Q: The target is a SLAP domain-containing protein from Peribacillus: MSFFGKRDKGVNERENILASDGHNVHNPDVTVHTSLMFHKDWETSKQEEYVYKFHHQRLPALKPNQISISGVKLTRVEDDVIIVAFLRNSLGKAVLFDIVDLLLVDGNGKLLAKKAFDLSKLGEIPALSSMPWRFLFEEGDMLAESIPDEDWKIAFEWKR

The starting minibinder is: MELLHKEEFTVEAKSGEKVRVVASIYDASEGPDEQLARVYLRLFKDGRKMEIFPPLPPPPGETLEEFLERVKEVAADGANDFVEHMKR

The predicted pose of the binder on its target:
Amino acid sequence: MSFFGKRDKGVNERENILASDGHNVHNPDVTVHTSLMFHKDWETSKQEEYVYKFHHQRLPALKPNQISISGVKLTRVEDDVIIVAFLRNSLGKAVLFDIVDLLLVDGNGKLLAKKAFDLSKLGEIPALSSMPWRFLFEEGDMLAESIPDEDWKIAFEWKR
Amino acid sequence: MELLHKEEFTVEAKSGEKVRVVASIYDASEGPDEQLARVYLRLFKDGRKMEIFPPLPPPPGETLEEFLERVKEVAADGANDFVEHMKR
């Protein structure tokens, strides 16, 4: 049938719920989930907020004491590229970034663009929190002739 | 990915400017238990173009018409960004 459902479909969802037993001592790894928040200057509609929450929920859980960047959206405006990515802090304390180098790569690890960003304006990312942020890569920051629509990734190098 | 729907419409930025949009909706599902759509938005204004490539999550039971309303909201957000970027 079609991808889209009918409006009058019943709402009673019944799941076969299997009890999960967490007594497995073989799995000592601890994973951490962060709470998504938005910077006070982040302009967002209710729909956009829903989209970012949805994608944030689907990210792999972090290990404790990590800083992670995960791309969520690519926008092309003429020859420029704007990346939205989640900055995730699983430390037990707030983190304040200064200058970080962001690397845009393709699915094979080829470097597509690199730019230093001053993130001091972002302010602190609280303990166990994530924030989305916009990163503009201009034509002059490109190292490849094209950025693919999909299978791109973003990474960071933080020099302290 | 398989194209499910393509539609052209106009959105209004906060500035009052009209932006023409072509939305392409693809089935990006990765299995029978996970339905996912990707929406590609191409925005046009004054001979210039913006392209936006995030998937929108489908809530269960949503009609195409209901989903398109969410697409138009995202496109309106994009139109605001487009107009702001055009001032550069």

A: All structures and binding effects here come from computation rather than measurement.

Q: Would the binder's R48→E variant be a stronger or a weaker candidate for binding the target?

A: Much weaker, the prediction suggests. Binder R48, on strand 4, lies against target E78 and forms a salt bridge with it. Glutamate would put two negative charges together, which may be why the variant has no reliable placement on the target. The starting design remains the template.

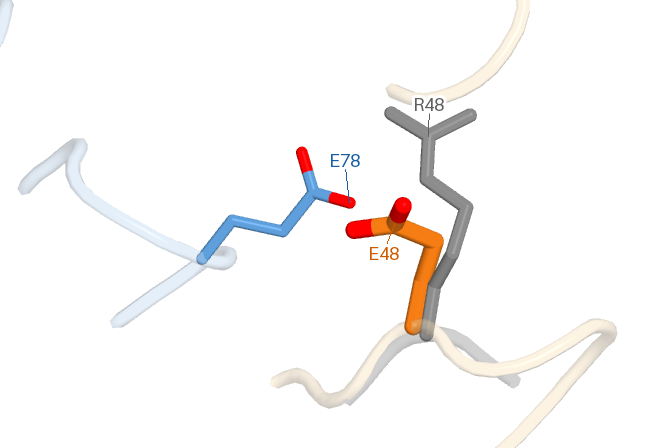
R48→E is overlaid on the earlier pose near target E78, with the old side chain gray, the new one orange and the target blue. Here and below, any dashes link polar atoms that lie close in one sampled model; the description keeps to bonds found in a majority of the models.

Q: Would you keep the E62→T variant or drop it?

A: Drop it; predicted binding suffers. The backbone of binder loop residue E62 hydrogen-bonds to that of target G5, whereas threonine pairs with the backbone of target F3 and F4. The binder shifts, and its L4, D27 and A37 lose contact with F3, probably costing more than the new bonds repay.

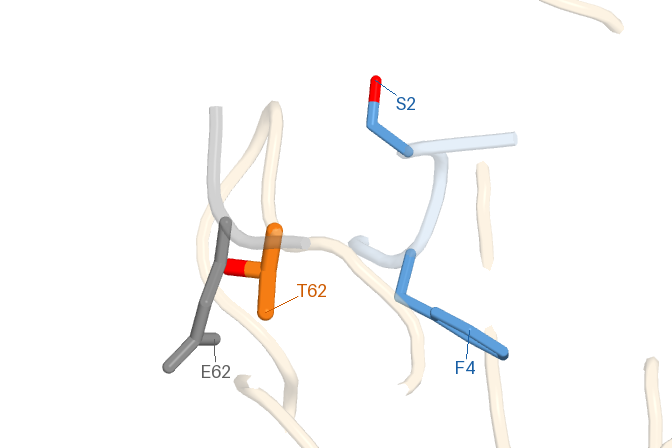
E62→T is shown with target S2 and F4.

Q: Does L64→D render the binder less effective at binding the target?

A: Yes, it is predicted to be less effective. L64, on the binder's helix, rests against target F4. Aspartate makes no lasting contact, and binder D27, Q35 and A37 also let go of target F3. A short, charged side chain seems a poor partner for an aromatic ring.

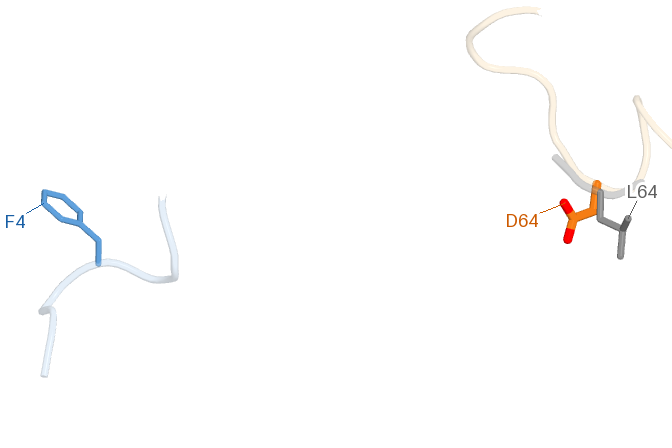
L64→D is shown with target F4.

Q: Is the interaction with the target likely to be reinforced by R48→P/H85→R?

A: No, it is expected to be badly undermined. In the template, R48 pairs with target E78, while H85 on the helix touches target V77 and hydrogen-bonds to D80. The variant cannot be placed with confidence. Proline may distort the strand and arginine may fit poorly, but this trial cannot separate their effects.

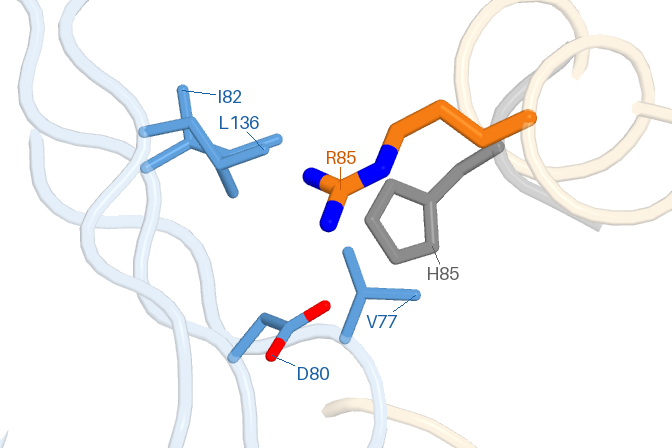
H85→R is overlaid on the earlier pose with target V77, D80, I82 and L136.

Q: Would R38→H/P58→W make a stronger or a weaker candidate?

A: Weaker, by the prediction. On binder strand 3, R38 only grazes target E150, while histidine hydrogen-bonds to it. In the loop, however, tryptophan loses the contact P58 has with target F3. The binder shifts, and its R88 gains a salt bridge to target D80 as its L4, D27 and Q35 leave F3. The polar gains apparently cannot offset the lost packing.

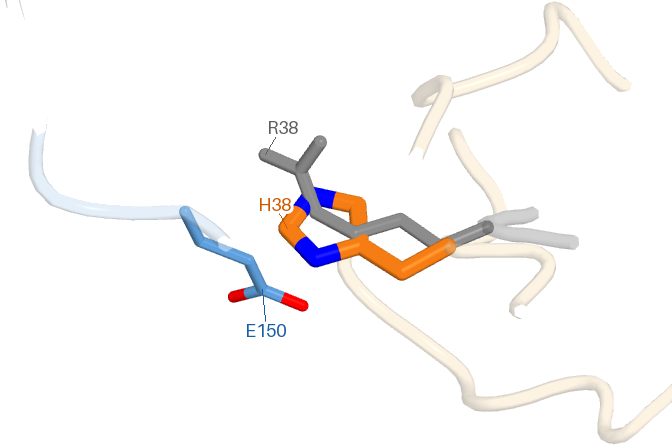
R38→H is shown with target E150.

Q: Would you keep or drop M50→L/E62→Q?

A: Drop it; modelled binding suffers greatly. On strand 4, leucine sits against target T75 and V77 as methionine does, and glutamine preserves the loop's backbone bond to target G5. Binder D81 even gains a salt bridge with target R134. The contacts do not explain this decline.

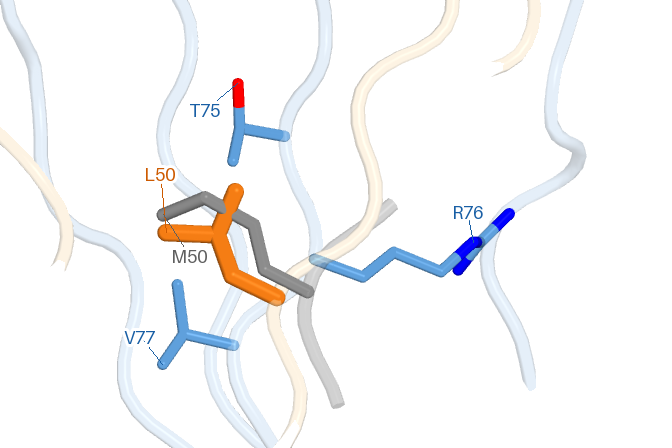
M50→L is shown with target T75, R76 and V77.

Q: Does L64→Q/D81→A make the binder less effective?

A: Yes, far less effective in the prediction. Both substitutions are on the helix. Glutamine gives up leucine's packing against target F4, and alanine loses a faint contact with target R134. The binder moves, and its L4, D27 and Q35 part from target F3. The resemblance to L64→D suggests that position 64 needs a hydrophobic side chain, though D81→A may contribute.

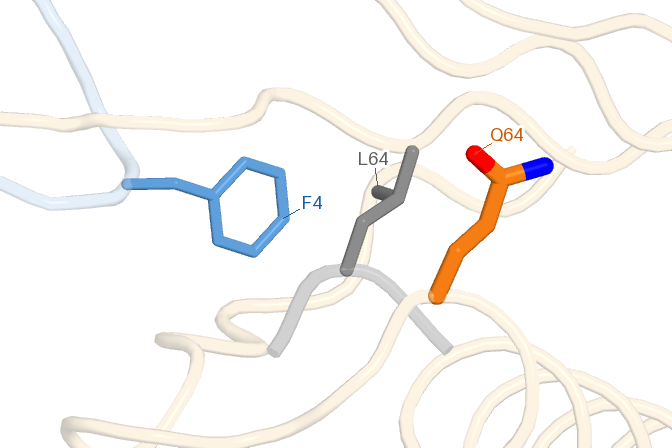
L64→Q is shown with target F4.

Q: Is R48→E/I52→S likely to reinforce the interaction?

A: No, it is predicted to undermine it severely. On the template's strand 4, R48 pairs with target E78 and I52 leans on target K73. The variant binds in a different arrangement, with no steady partner for the glutamate and the serine just brushing target D118. R48→E is very damaging alone, so serine's share is unclear.

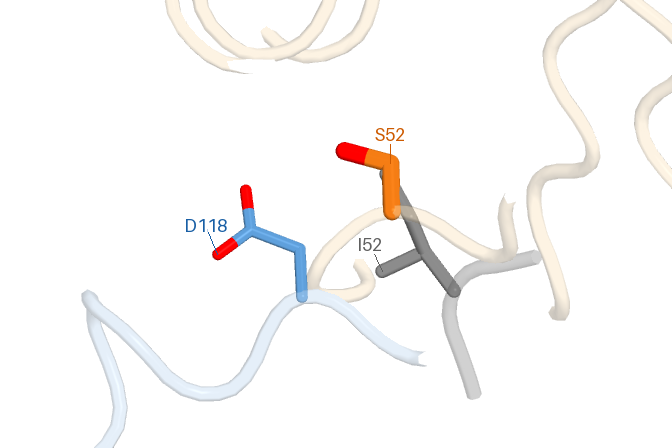
I52→S is shown near target D118, with the old binder overlaid on the new pose.

Q: Would I52→T/P55→L be a stronger or a weaker candidate?

A: Stronger, it seems from the prediction, and it becomes the template. Threonine trades isoleucine's contact with target K73 for packing against T75 and hydrogen bonds to T75 and the L74 backbone. Its branched shape suits a strand, and its hydroxyl offers bonds isoleucine cannot. In the loop, leucine keeps proline's packing and backbone hydrogen bond with target H55.

Elsewhere, binder K14 gains a salt bridge to target E43, while binder L36 and R38 settle against target F54 and E150, respectively. Binder R48 loses its salt bridge, E51 its packing against target R76, and F53 its backbone bond to target L74. Threonine's new bonds plausibly help, but neither substitution is tested alone.

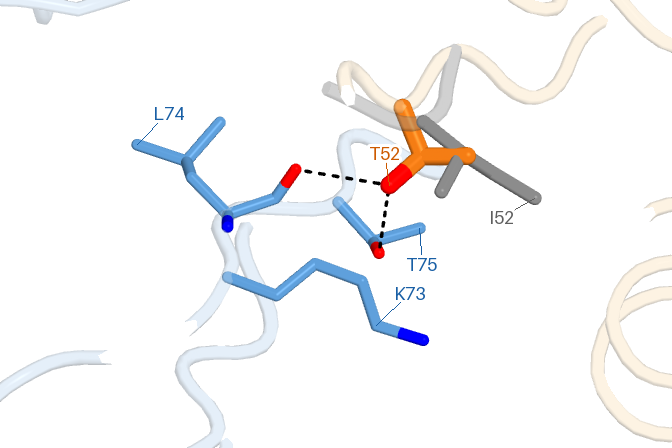
I52→T is shown with target K73, L74 and T75.

Q: On that template, would you keep R38→M/T63→S or drop it?

A: Drop it; computed binding suffers. Binder R38 now forms a salt bridge with target E150, which neutral methionine hardly reaches. Binder loop residue T63 skims target F4, G5 and R7, whereas serine skims only F4. Binder L56 also loses contact with target V51. The missing charge pair is a plausible cause, though either substitution could matter.

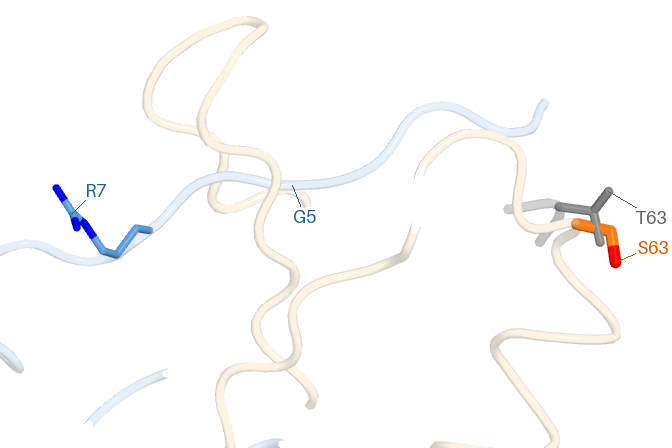
T63→S is shown with target G5 and R7.

Q: Does L36→M render the binder less effective?

A: No, it is predicted to be about equally effective. Both leucine and methionine at this strand 3 position lie against target F54, so one flexible hydrophobic side chain seems able to stand in for the other. The template keeps leucine.

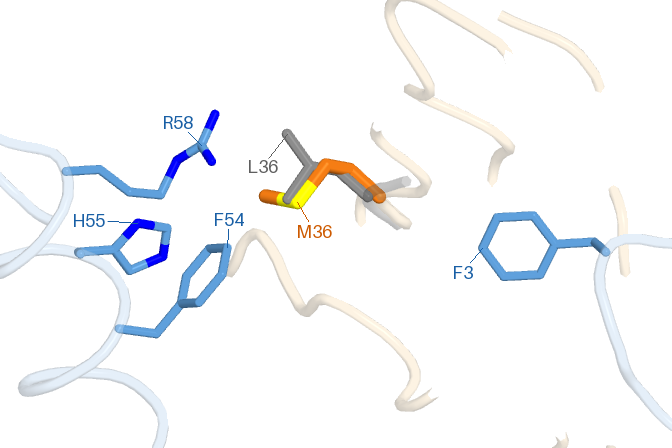
L36→M is shown with target F3, F54, H55 and R58.

Q: Is the interaction likely to be reinforced by E51→W/E62→W?

A: No, the modelled interaction is greatly undermined. Binder E51, on strand 4, pairs backbone to backbone with target R76, and binder E62 lightly touches target F4 and G5. With both tryptophans, no trustworthy bound arrangement emerges. Their bulk or the loss of two negative charges could be responsible.

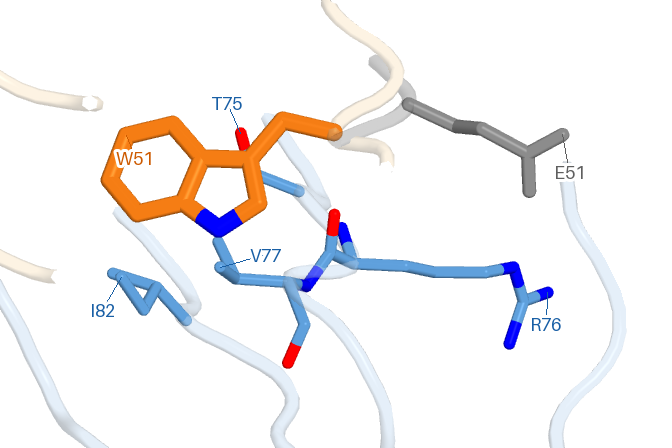
E51→W is overlaid on the earlier pose with target T75, R76, V77 and I82.

Q: Would D33→N give a stronger or a weaker candidate?

A: Weaker, according to the prediction. Binder loop residue D33 has only a glancing contact with target R14, and asparagine has no consistent one. The binder shifts, its L4 losing target F3 and F4 and its D27 losing F3. Attraction between aspartate and arginine may help orient the binder, but so faint a contact is thin evidence.

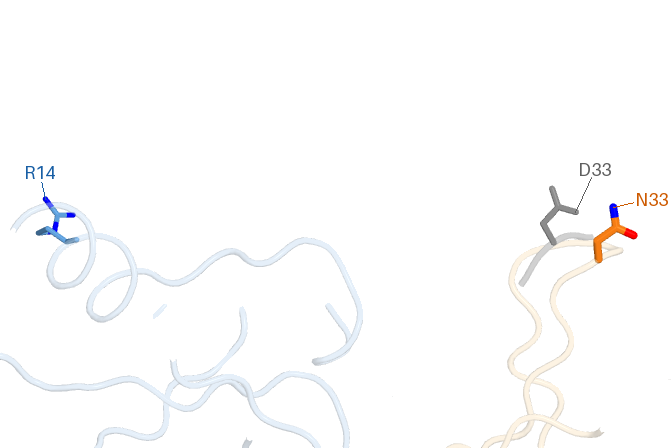
D33→N is shown with target R14.

Q: Would you keep the L36→I variant or drop it?

A: Drop it; binding is expected to suffer. Isoleucine still meets target F54, and binder V74 gains contact with target Q47, so the contacts offer no clear reason. Since methionine is tolerated here, branching next to the backbone may be what fits less well.

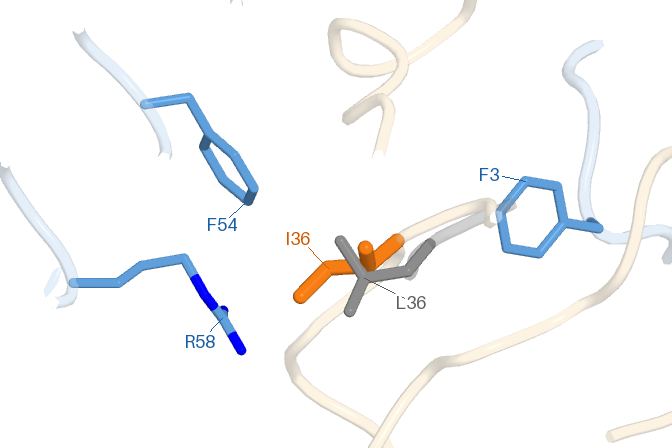
L36→I is shown with target F3, F54 and R58.

Q: Does F53→S leave the binder less effective?

A: No, it is predicted to be more effective, and the substitution joins the template. Binder loop residue F53 lies against target D149, while serine only brushes target L74, D149 and E150. No strong new contact at this position accounts for the gain. A small polar residue may suit these acidic surroundings better than an aromatic ring, or let the loop settle more easily.

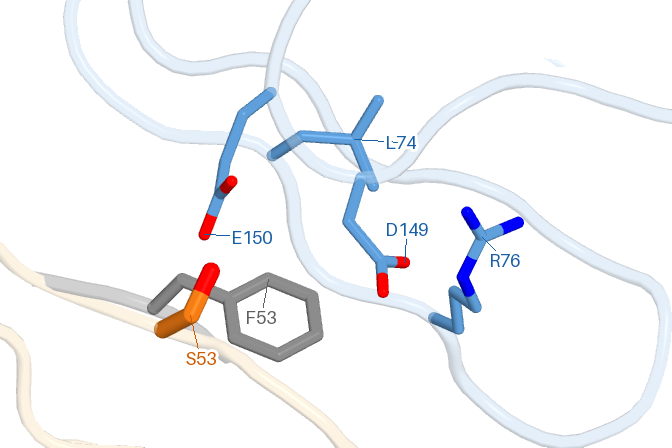
F53→S is shown with target L74, R76, D149 and E150.

Q: Which design comes out best overall?

A: The one carrying I52→T/F53→S/P55→L, predicted to bind far better than the start: MELLHKEEFTVEAKSGEKVRVVASIYDASEGPDEQLARVYLRLFKDGRKMETSPLLPPPPGETLEEFLERVKEVAADGANDFVEHMKR

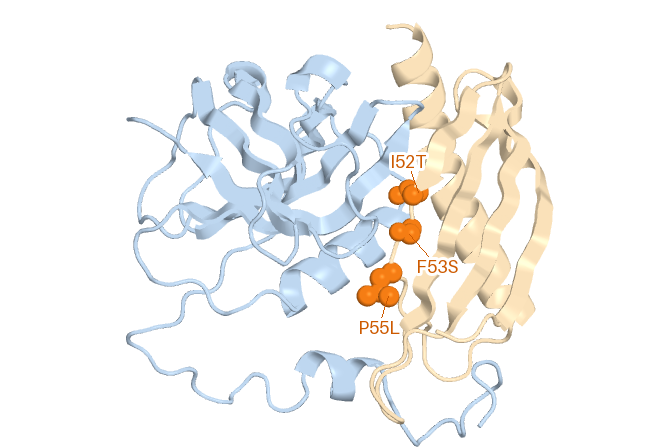
The final complex is shown with the target pale blue, the binder pale orange and the side chains of I52→T/F53→S/P55→L as orange spheres.

Q: What does this target want from a binder?

A: The predictions favor close packing around target F3 and F4, supplied by binder L4, D27, Q35, A37, P58, L64 and F67. Several weaker variants lose part of it, and position 64 appears to need a hydrophobic residue. Against target F54, binder position 36 does better with leucine or methionine than isoleucine.

They also favor strand pairing, with the backbones of binder K49 and E51 bonded to target E78 and R76. Nearby, the preferred binder combination is a hydrogen-bonding threonine at 52, a small serine at 53 and leucine at 55. Complementary charges surround these contacts: binder K14, R38 and R88 meet acidic target residues, while binder E34 and D81 meet arginines.

The predictions argue against an acidic residue at binder position 48, polar residues at 64, threonine at 62 and neutralizing D33. Tryptophans at 51, 58 and 62, proline at 48 and leucine at 50 also warrant caution, although each appears only alongside another substitution.